# Nanobody mutations against a Xylanimonas WXG100 protein

The target is a WXG100 family type VII secretion target from Xylanimonas, possibly a single domain of it.

Target sequence: MSGKLGMNVGDVRKLGKSLKADADELDRVVRDITRTLNKTYWEGKDAQRFRNEWQGAHTKALKQVASALDTAGETARTNAEQQDQASN

Starting nanobody, numbered sequentially along the chain: EVQLAESGGGLVEPGGSLRLSCAASGRTAGIRYMGWGRQAPGKQRELVATINDKGSTDYVDSVKGRFTISRDNAKNTVYLQMNSLKPEDTAVYYCNAIYSTGGIEVSESWGQGTQVTVSS

Here is the predicted structure of the unmutated complex.
């Protein structure tokens, strides 16, 4: 549709889906690393410190990014839908 | 802000079961992660189970096979079914939510906690 300001509606819909899929991929990465750590024989203070940091700060950071990506994806979907309705 | 209210804690014998519940209120739209952490006396709080808005779960190894997290998105409620409880599961259990407040800004909420005691 000619005349839309600041957006190609189809491309923005695709961006929204891609961002939500990336959020899901981050969940998979967290799960894979957690599983690997749990299966790896590694003891000592360095190992315990890394396990604690992974279980706490690092997984939290990745979940926070995933939440932001999911929200951005939903915003893109909603904006594209609103623009599409205004153009029809 | 998300507010979290836990229930279901108590005293139980080893081998017993408990079910914890946590209701989220406030700005609850689009909470991607809910979960449960626990803090035993003298220890740091550890996140033991999480579930995302599509039902994908993650557990620490010490509770795998014994604890099951589930979520009712319509009620913004998360549950923790705890089976085969051991004395080492004794802790205050806290409900957790991780969610975006816009753009890259992210917040984390914790509940007030519910005591679980596993003792003969």
């Amino acid at each position: 549709m000619s005349g839309k300001l600041g957006m190609n509606v189809g491309d923005v819909r695709k961006l929204g889906k891609s961002l939500k899929a990336d959020a899901d991929e981050l969940d998979r990465v967290v799960r894979d690393i957690t599983r690997t750590l749990n299966k790896t024989y590694w003891e000592g203070k360095d190992a315990q410190r890394f396990r604690n940091e992974w279980q706490g700060a690092h997984t939290k950071a990745l979940k926070q990014v995933a939440s932001a990506l999911d929200t951005a994806g939903e915003t893109a979907r909603t904006n594209a839908e609103q623009q599409d309705q205004a153009s029809n | 802000e998300v507010q979290l209210a836990e229930s279901g804690g108590g005293l139980v014998e080893p081998g017993g079961s408990l079910r914890l519940s946590c209701a989220a209120s406030g700005r609850t739209a689009g909470i991607r992660y809910m979960g449960w952490g626990r803090q035993a006396p003298g220890k740091q709080r550890e996140l033991v189970a999480t579930i995302n808005d599509k039902g994908s779960t993650d557990y620490v190894d010490s509770v795998k096979g014994r604890f099951t997290i589930s979520r009712d998105n319509a009620k913004n409620t998360v549950y923790l079914q705890m089976n085969s409880l051991k004395p080492e599961d004794t802790a205050v259990y806290y409900c957790n939510a991780i969610y975006s407040t816009g753009g890259i800004e992210v917040s984390e909420s914790w509940g007030q906690g519910t005591q679980v005691t596993v003792s003969s």

All structures and binding outcomes here are computed predictions, with no experimental measurement behind them.

## Trial 1

Suppose the binder's arginine 32 is mutated to leucine. What happens to binding? It is predicted to weaken.

Arg32, in CDR1, forms salt bridges with the target's Asp24, Asp27 and Asp70, hydrogen-bonds to the Ala23 backbone, and lies against Ala23, Ala66 and Ser67. The variant has no reliable docking position, probably because leucine cannot pair with this acidic patch. The starting design remains the running best.

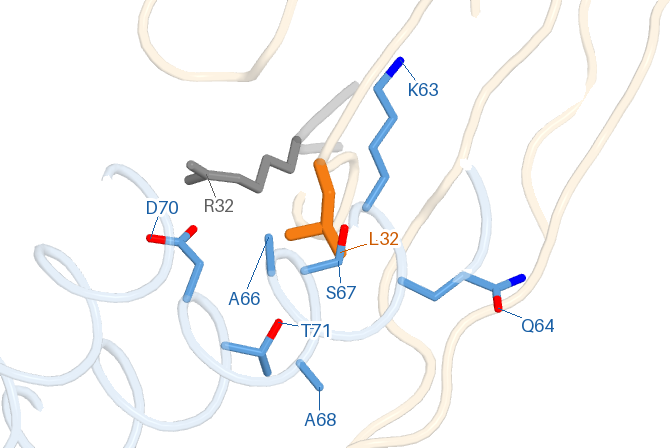
Arginine 32 to leucine, overlaid on the earlier pose near Ala66, Ser67 and Asp70, with the old side chain gray, the new one orange and target residues blue. Dashes in these pictures mark polar contacts in a single prediction; the text goes by what most predictions agree on, which may be fewer bonds.

## Trial 2

Do isoleucine 98 to glutamate and serine 100 to histidine, both in CDR3, destabilize the association? No, predicted stability is about the same.

Ile98 rests on the target's Lys63 and Gln64; Glu98 keeps only Lys63, adding a salt bridge. Position 100 trades packing on Thr71 for packing and hydrogen bonding with Ser67. The binder shifts: its Asn52 reaches Asp24 and its Asp58 pairs with Arg31, but Arg32 lets go of Ala23 and Asp24. Gains and losses seem to cancel, and neither mutation is kept.

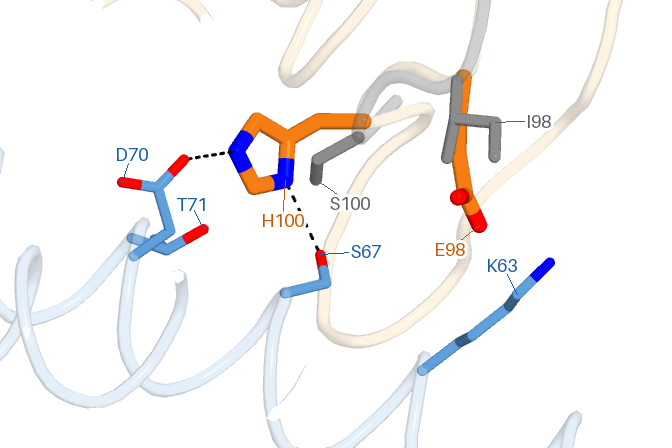
Isoleucine 98 to glutamate and serine 100 to histidine near Lys63, Ser67 and Thr71, with the old binder overlaid on the new pose.

## Trial 3

With isoleucine 98 to valine and serine 100 to alanine, is binding tighter, looser or the same? Looser, by prediction.

Both side chains shrink, and the binder's placement becomes uncertain. Valine may cover the target's Lys63 and Gln64 less well, or the hydroxyl near Thr71 may be missed. The effects cannot be separated, and both mutations are dropped.

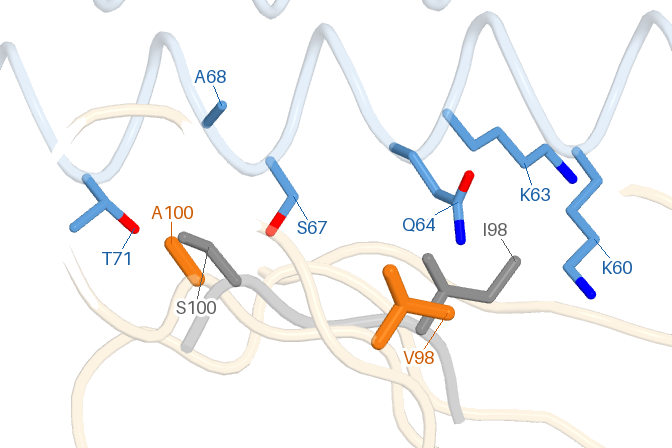
Isoleucine 98 to valine and serine 100 to alanine, with Lys63, Gln64 and Thr71.

## Trial 4

How does glycine 103 to serine alter the interaction? It leaves the predicted interaction essentially unchanged.

Gly103 in CDR3 only grazes the target's Ala68, and serine just brushes Thr71, Ala72 and Thr75. This peripheral position seems to accept a small side chain without profiting from it. Glycine stays.

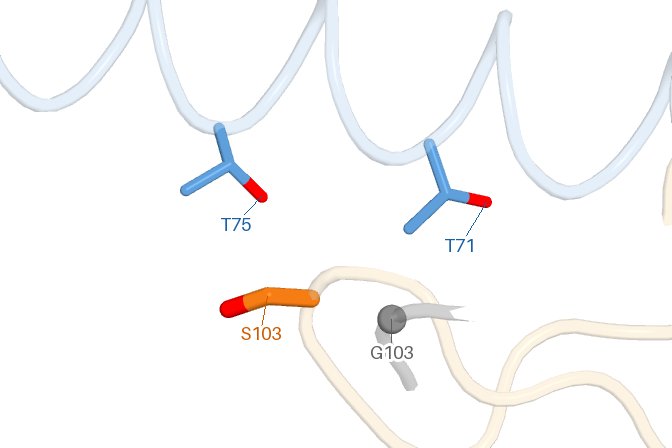
Glycine 103 to serine beside Thr71 and Thr75.

## Trial 5

Suppose tyrosine 33 becomes phenylalanine. How does binding respond? It is expected to weaken.

Tyr33, in CDR1, hydrogen-bonds to the target's Asp27 and nestles against Asp27, Lys63 and Ala66. Phenylalanine keeps the ring and removes only the hydroxyl, yet no dependable pose emerges. This suggests that the hydrogen bond matters. Tyrosine is retained.

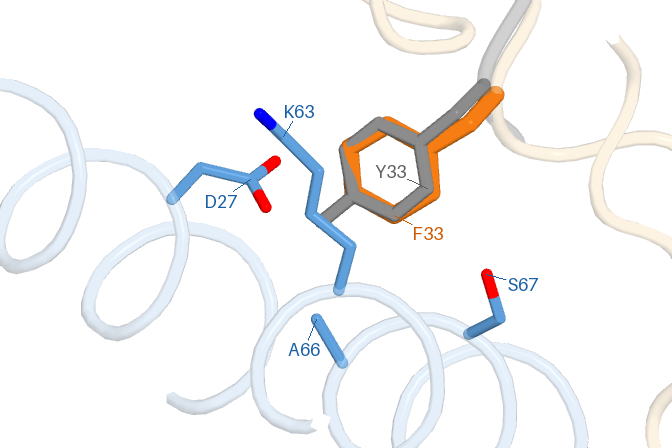
Tyrosine 33 to phenylalanine among Asp27, Lys63 and Ala66.

## Trial 6

Do aspartate 58 to glutamate and valine 106 to proline make the complex less stable? No, it is predicted to become more stable.

Asp58 in CDR2 hardly reaches the target's Val30, whereas the longer Glu58 forms a salt bridge with Lys63. In CDR3, Pro106 sits against Gln64 as valine does. Extra reach and a stiffer loop could each contribute. The pair becomes the running best.

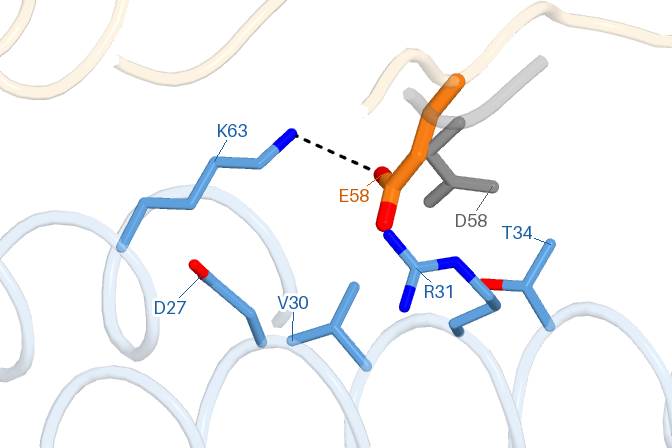
Aspartate 58 to glutamate, with Val30, Arg31 and Lys63.

## Trial 7

What is the verdict on tyrosine 33 to phenylalanine with serine 100 to leucine? Much looser binding is predicted.

The hydroxyl that bonds to the target's Asp27 goes again, a greasy branch replaces the small serine beside Thr71, and no convincing complex results. Phe33 is already unfavorable alone, so leucine's share is unclear. Neither is kept.

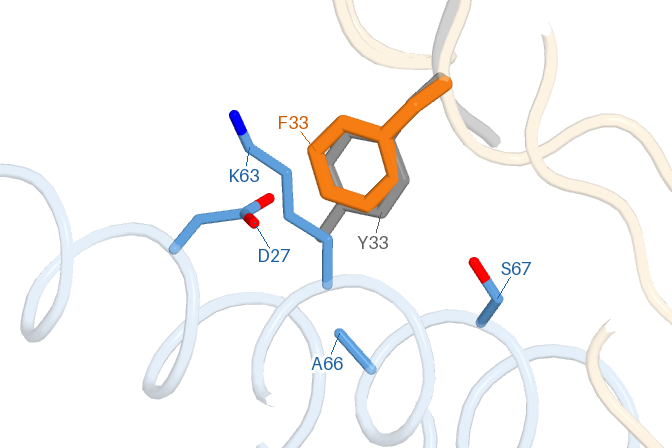
Tyrosine 33 to phenylalanine, overlaid on the earlier pose near Asp27, Lys63 and Ala66.

## Trial 8

How do arginine 32 to phenylalanine and aspartate 53 to asparagine affect the interaction? It is greatly diminished in the prediction.

Asp53 in CDR2 lies near the target's Asp70, so neutralizing it should ease repulsion. Phenylalanine, however, cannot supply Arg32's salt bridges, and the variant finds no trustworthy pose. Losing arginine probably outweighs any relief. Both mutations are discarded.

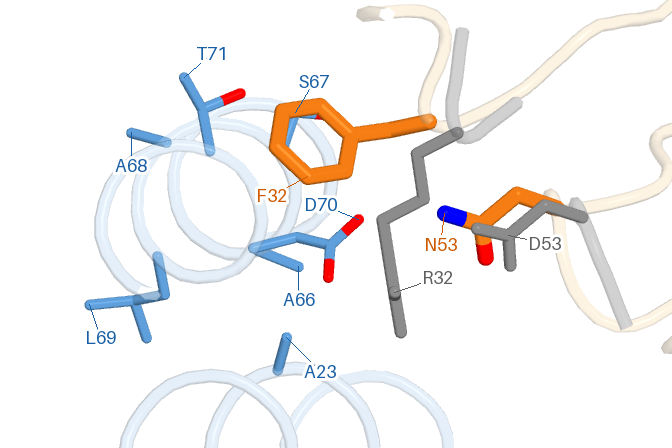
Arginine 32 to phenylalanine and aspartate 53 to asparagine, overlaid on the earlier pose near Ala23, Ser67 and Asp70.

## Trial 9

Suppose tyrosine 99 to aspartate is introduced. What happens to binding? The prediction is that it weakens.

Either residue at this CDR3 position only skims the target's Ser67, so the contacts do not explain the loss. Tyrosine may help support the loop, and it stays.

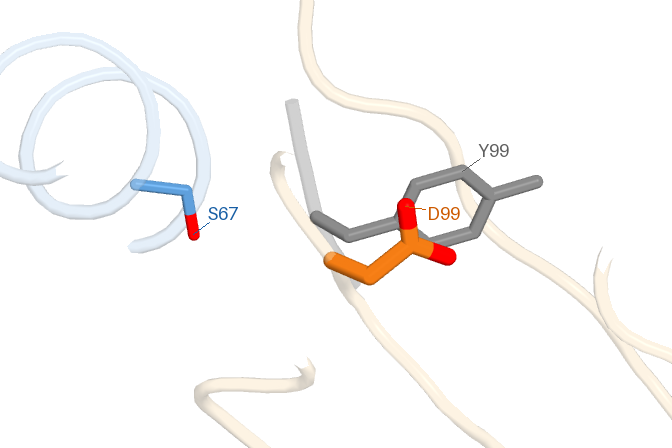
Tyrosine 99 to aspartate beside Ser67.

## Trial 10

Do isoleucine 98 to tyrosine and glycine 102 to serine destabilize the association? Yes, its predicted stability falls.

Tyr98 keeps the target's Lys63 and Gln64 and extends to Lys60, while Ser102 gives up glycine's faint contact with Thr71. The binder's Thr50, hydrogen-bonded to Lys63 in the running best, now merely rests against it. The ring may disturb Lys63, or serine may restrict the loop. Neither is adopted.

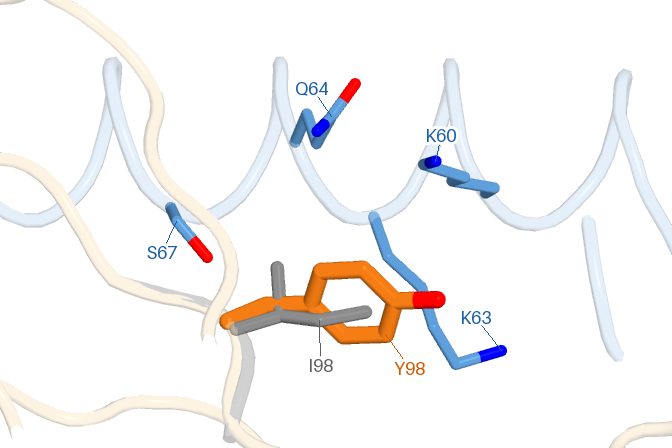
Isoleucine 98 to tyrosine, with Lys60, Lys63 and Gln64.

## Trial 11

Tighter, looser or the same: what follows from arginine 32 to serine with asparagine 52 to tyrosine? Predicted binding is far looser.

Arg32 and CDR2's Asn52 both engage the target's Asp27, by a salt bridge and a hydrogen bond respectively. Serine is short and uncharged, and tyrosine may be too bulky to stand in for asparagine. The variant cannot be placed with confidence and is set aside.

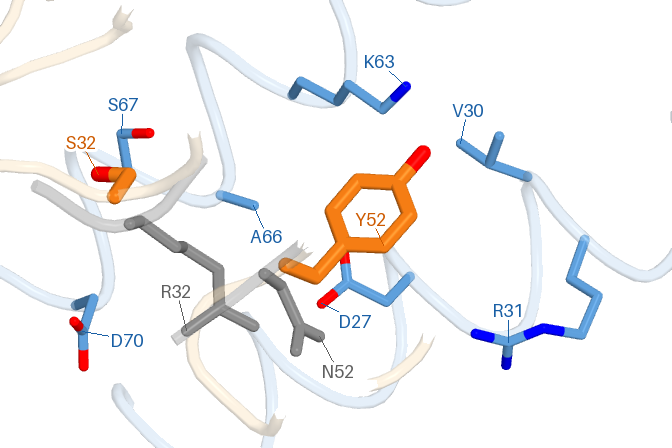
Arginine 32 to serine and asparagine 52 to tyrosine, overlaid on the earlier pose near Asp27, Arg31 and Asp70.

## Trial 12

How do arginine 32 to methionine and lysine 54 to tyrosine change the interaction? The modelled interaction is sharply diminished.

In the running best, Lys54 of CDR2 joins Arg32 in pairing with the target's Asp24. Methionine is long and flexible like arginine, but both replacements are neutral, and no settled pose appears. Stripping positive charge from this acidic surface is the likely cause. Neither mutation stays.

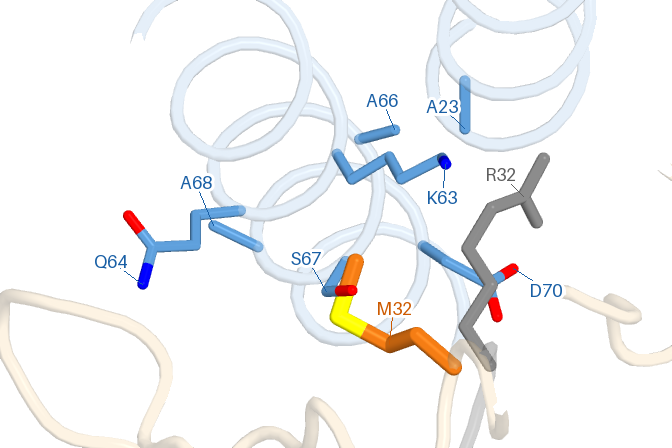
Arginine 32 to methionine, overlaid on the earlier pose near Ala23, Ala66 and Asp70.

## Trial 13

Suppose the binder takes tyrosine 33 to tryptophan and serine 100 to tyrosine. What becomes of binding? It is expected to weaken greatly.

Tryptophan lacks the hydroxyl that bonds to the target's Asp27 and needs more room by Lys63 and Ala66. Tyr100 adds bulk where serine meets Thr71. Either could explain why the docking becomes unreliable, and both are dropped.

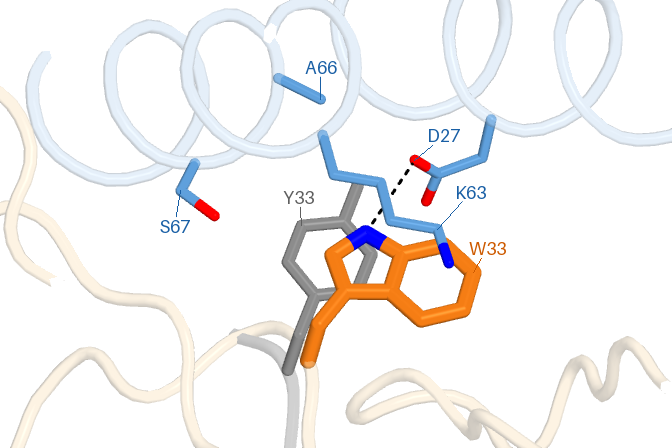
Tyrosine 33 to tryptophan among Asp27, Lys63 and Ala66.

## Trial 14

Do serine 56 to aspartate and isoleucine 104 to serine make the association less stable? No, it gains predicted stability.

Ser56 in CDR2 hydrogen-bonds to the target's Arg31, and aspartate turns this into a salt bridge. Position 104 in CDR3 has no lasting target contact before or after. Charge pairing is the visible explanation, though serine's contribution cannot be excluded. Both mutations join the running best.

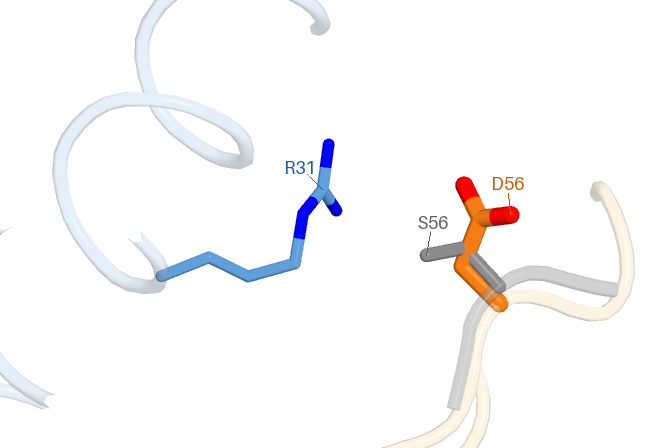
Serine 56 to aspartate beside Arg31.

## Trial 15

Is binding tighter, looser or the same with glutamate 105 to glycine? Tighter, as computed.

Neither residue holds a steady contact with the target, but the neighbors in CDR3 rearrange. Pro106 leaves the target's Gln64, and the binder's Ser107 takes over, both packing and hydrogen-bonding there. Glycine's flexibility may allow this adjustment, and removing a negative charge could also help. Gly105 enters the running best.

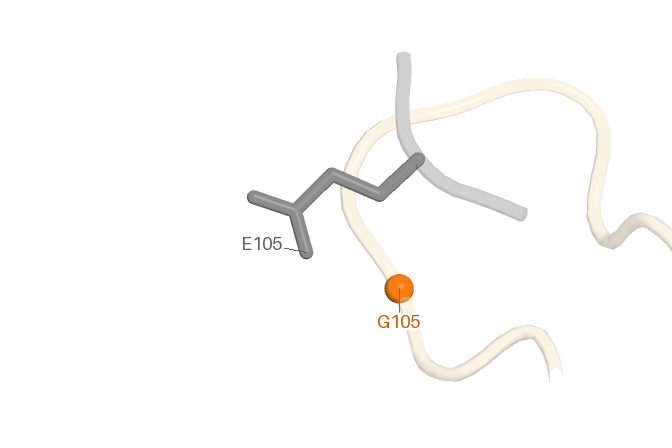
Glutamate 105 to glycine, with the old binder overlaid on the new pose and no target residue close enough to draw.

## Trial 16

How do glutamate 58 to aspartate and tyrosine 99 to phenylalanine alter the interaction? It is predicted to be greatly diminished.

By now Glu58 only grazes the target's Arg31, and Asp58 lightly touches Thr59 and Lys63. Position 99 brushes Ser67 either way. The binder's Ser100 gains a backbone hydrogen bond with Thr71, while Ser107 loses its bond to Gln64. That loss may contribute, but these modest changes do not account for so large a drop. Neither mutation is kept.

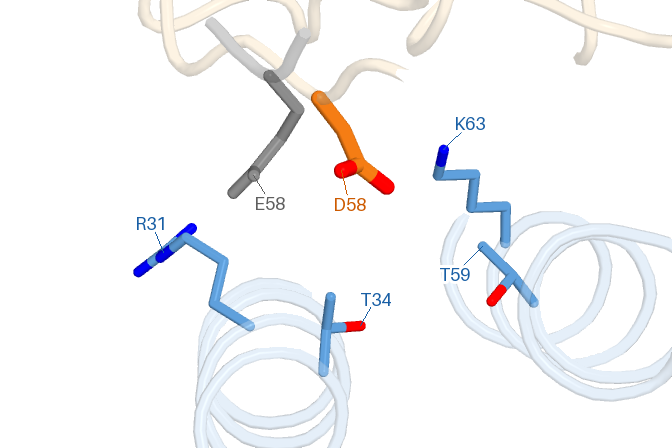
Glutamate 58 to aspartate, with Arg31, Thr59 and Lys63.

## The best design

The overall best comes from trial 15. It carries serine 56 to aspartate, aspartate 58 to glutamate, isoleucine 104 to serine, glutamate 105 to glycine and valine 106 to proline. Its predicted binding is far better than the starting design's, although the modelled interface is only moderately certain.

Final sequence: EVQLAESGGGLVEPGGSLRLSCAASGRTAGIRYMGWGRQAPGKQRELVATINDKGDTEYVDSVKGRFTISRDNAKNTVYLQMNSLKPEDTAVYYCNAIYSTGGSGPSESWGQGTQVTVSS

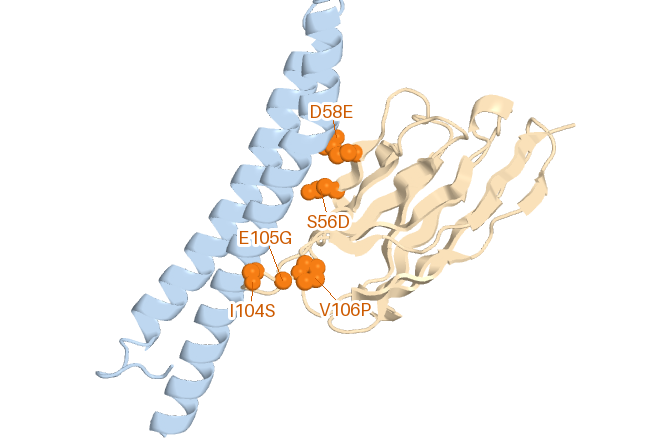
The whole final complex, with the target pale blue, the binder pale orange and side chains that differ from the start as orange spheres.

## What this target wants

The predictions favor positive charges and hydrogen-bond donors against the acidic part of this helical surface. The binder's Arg32 spans the target's Asp24, Asp27 and Asp70, with Lys54 also at Asp24, and Tyr33 and Asn52 bonding to Asp27. Asp53 remains near Asp70, but neutralizing it is never tested alone.

Along the target's Lys60 to Ala68 stretch, the favored binder uses CDR3: Glu108 pairs with Lys60, hydrophobic Ile98 covers Lys63 and Gln64, and Ser107 bonds to Gln64. The small Ser100 now rests on Ser67 and Ala68.

The predictions also favor Gly105, which seems to act indirectly, and acidic side chains at 56 and 58 near the target's basic residues. Asp56 and Glu58 each arrive with a second mutation, however, and their salt bridges are not among the final design's main contacts.

The predictions argue against neutral replacements for Arg32, losing Tyr33's hydroxyl, and replacing Tyr99 despite its slight contact. Valine or tyrosine at 98 and leucine, alanine or tyrosine at 100 also look risky, though each is seen only in combination.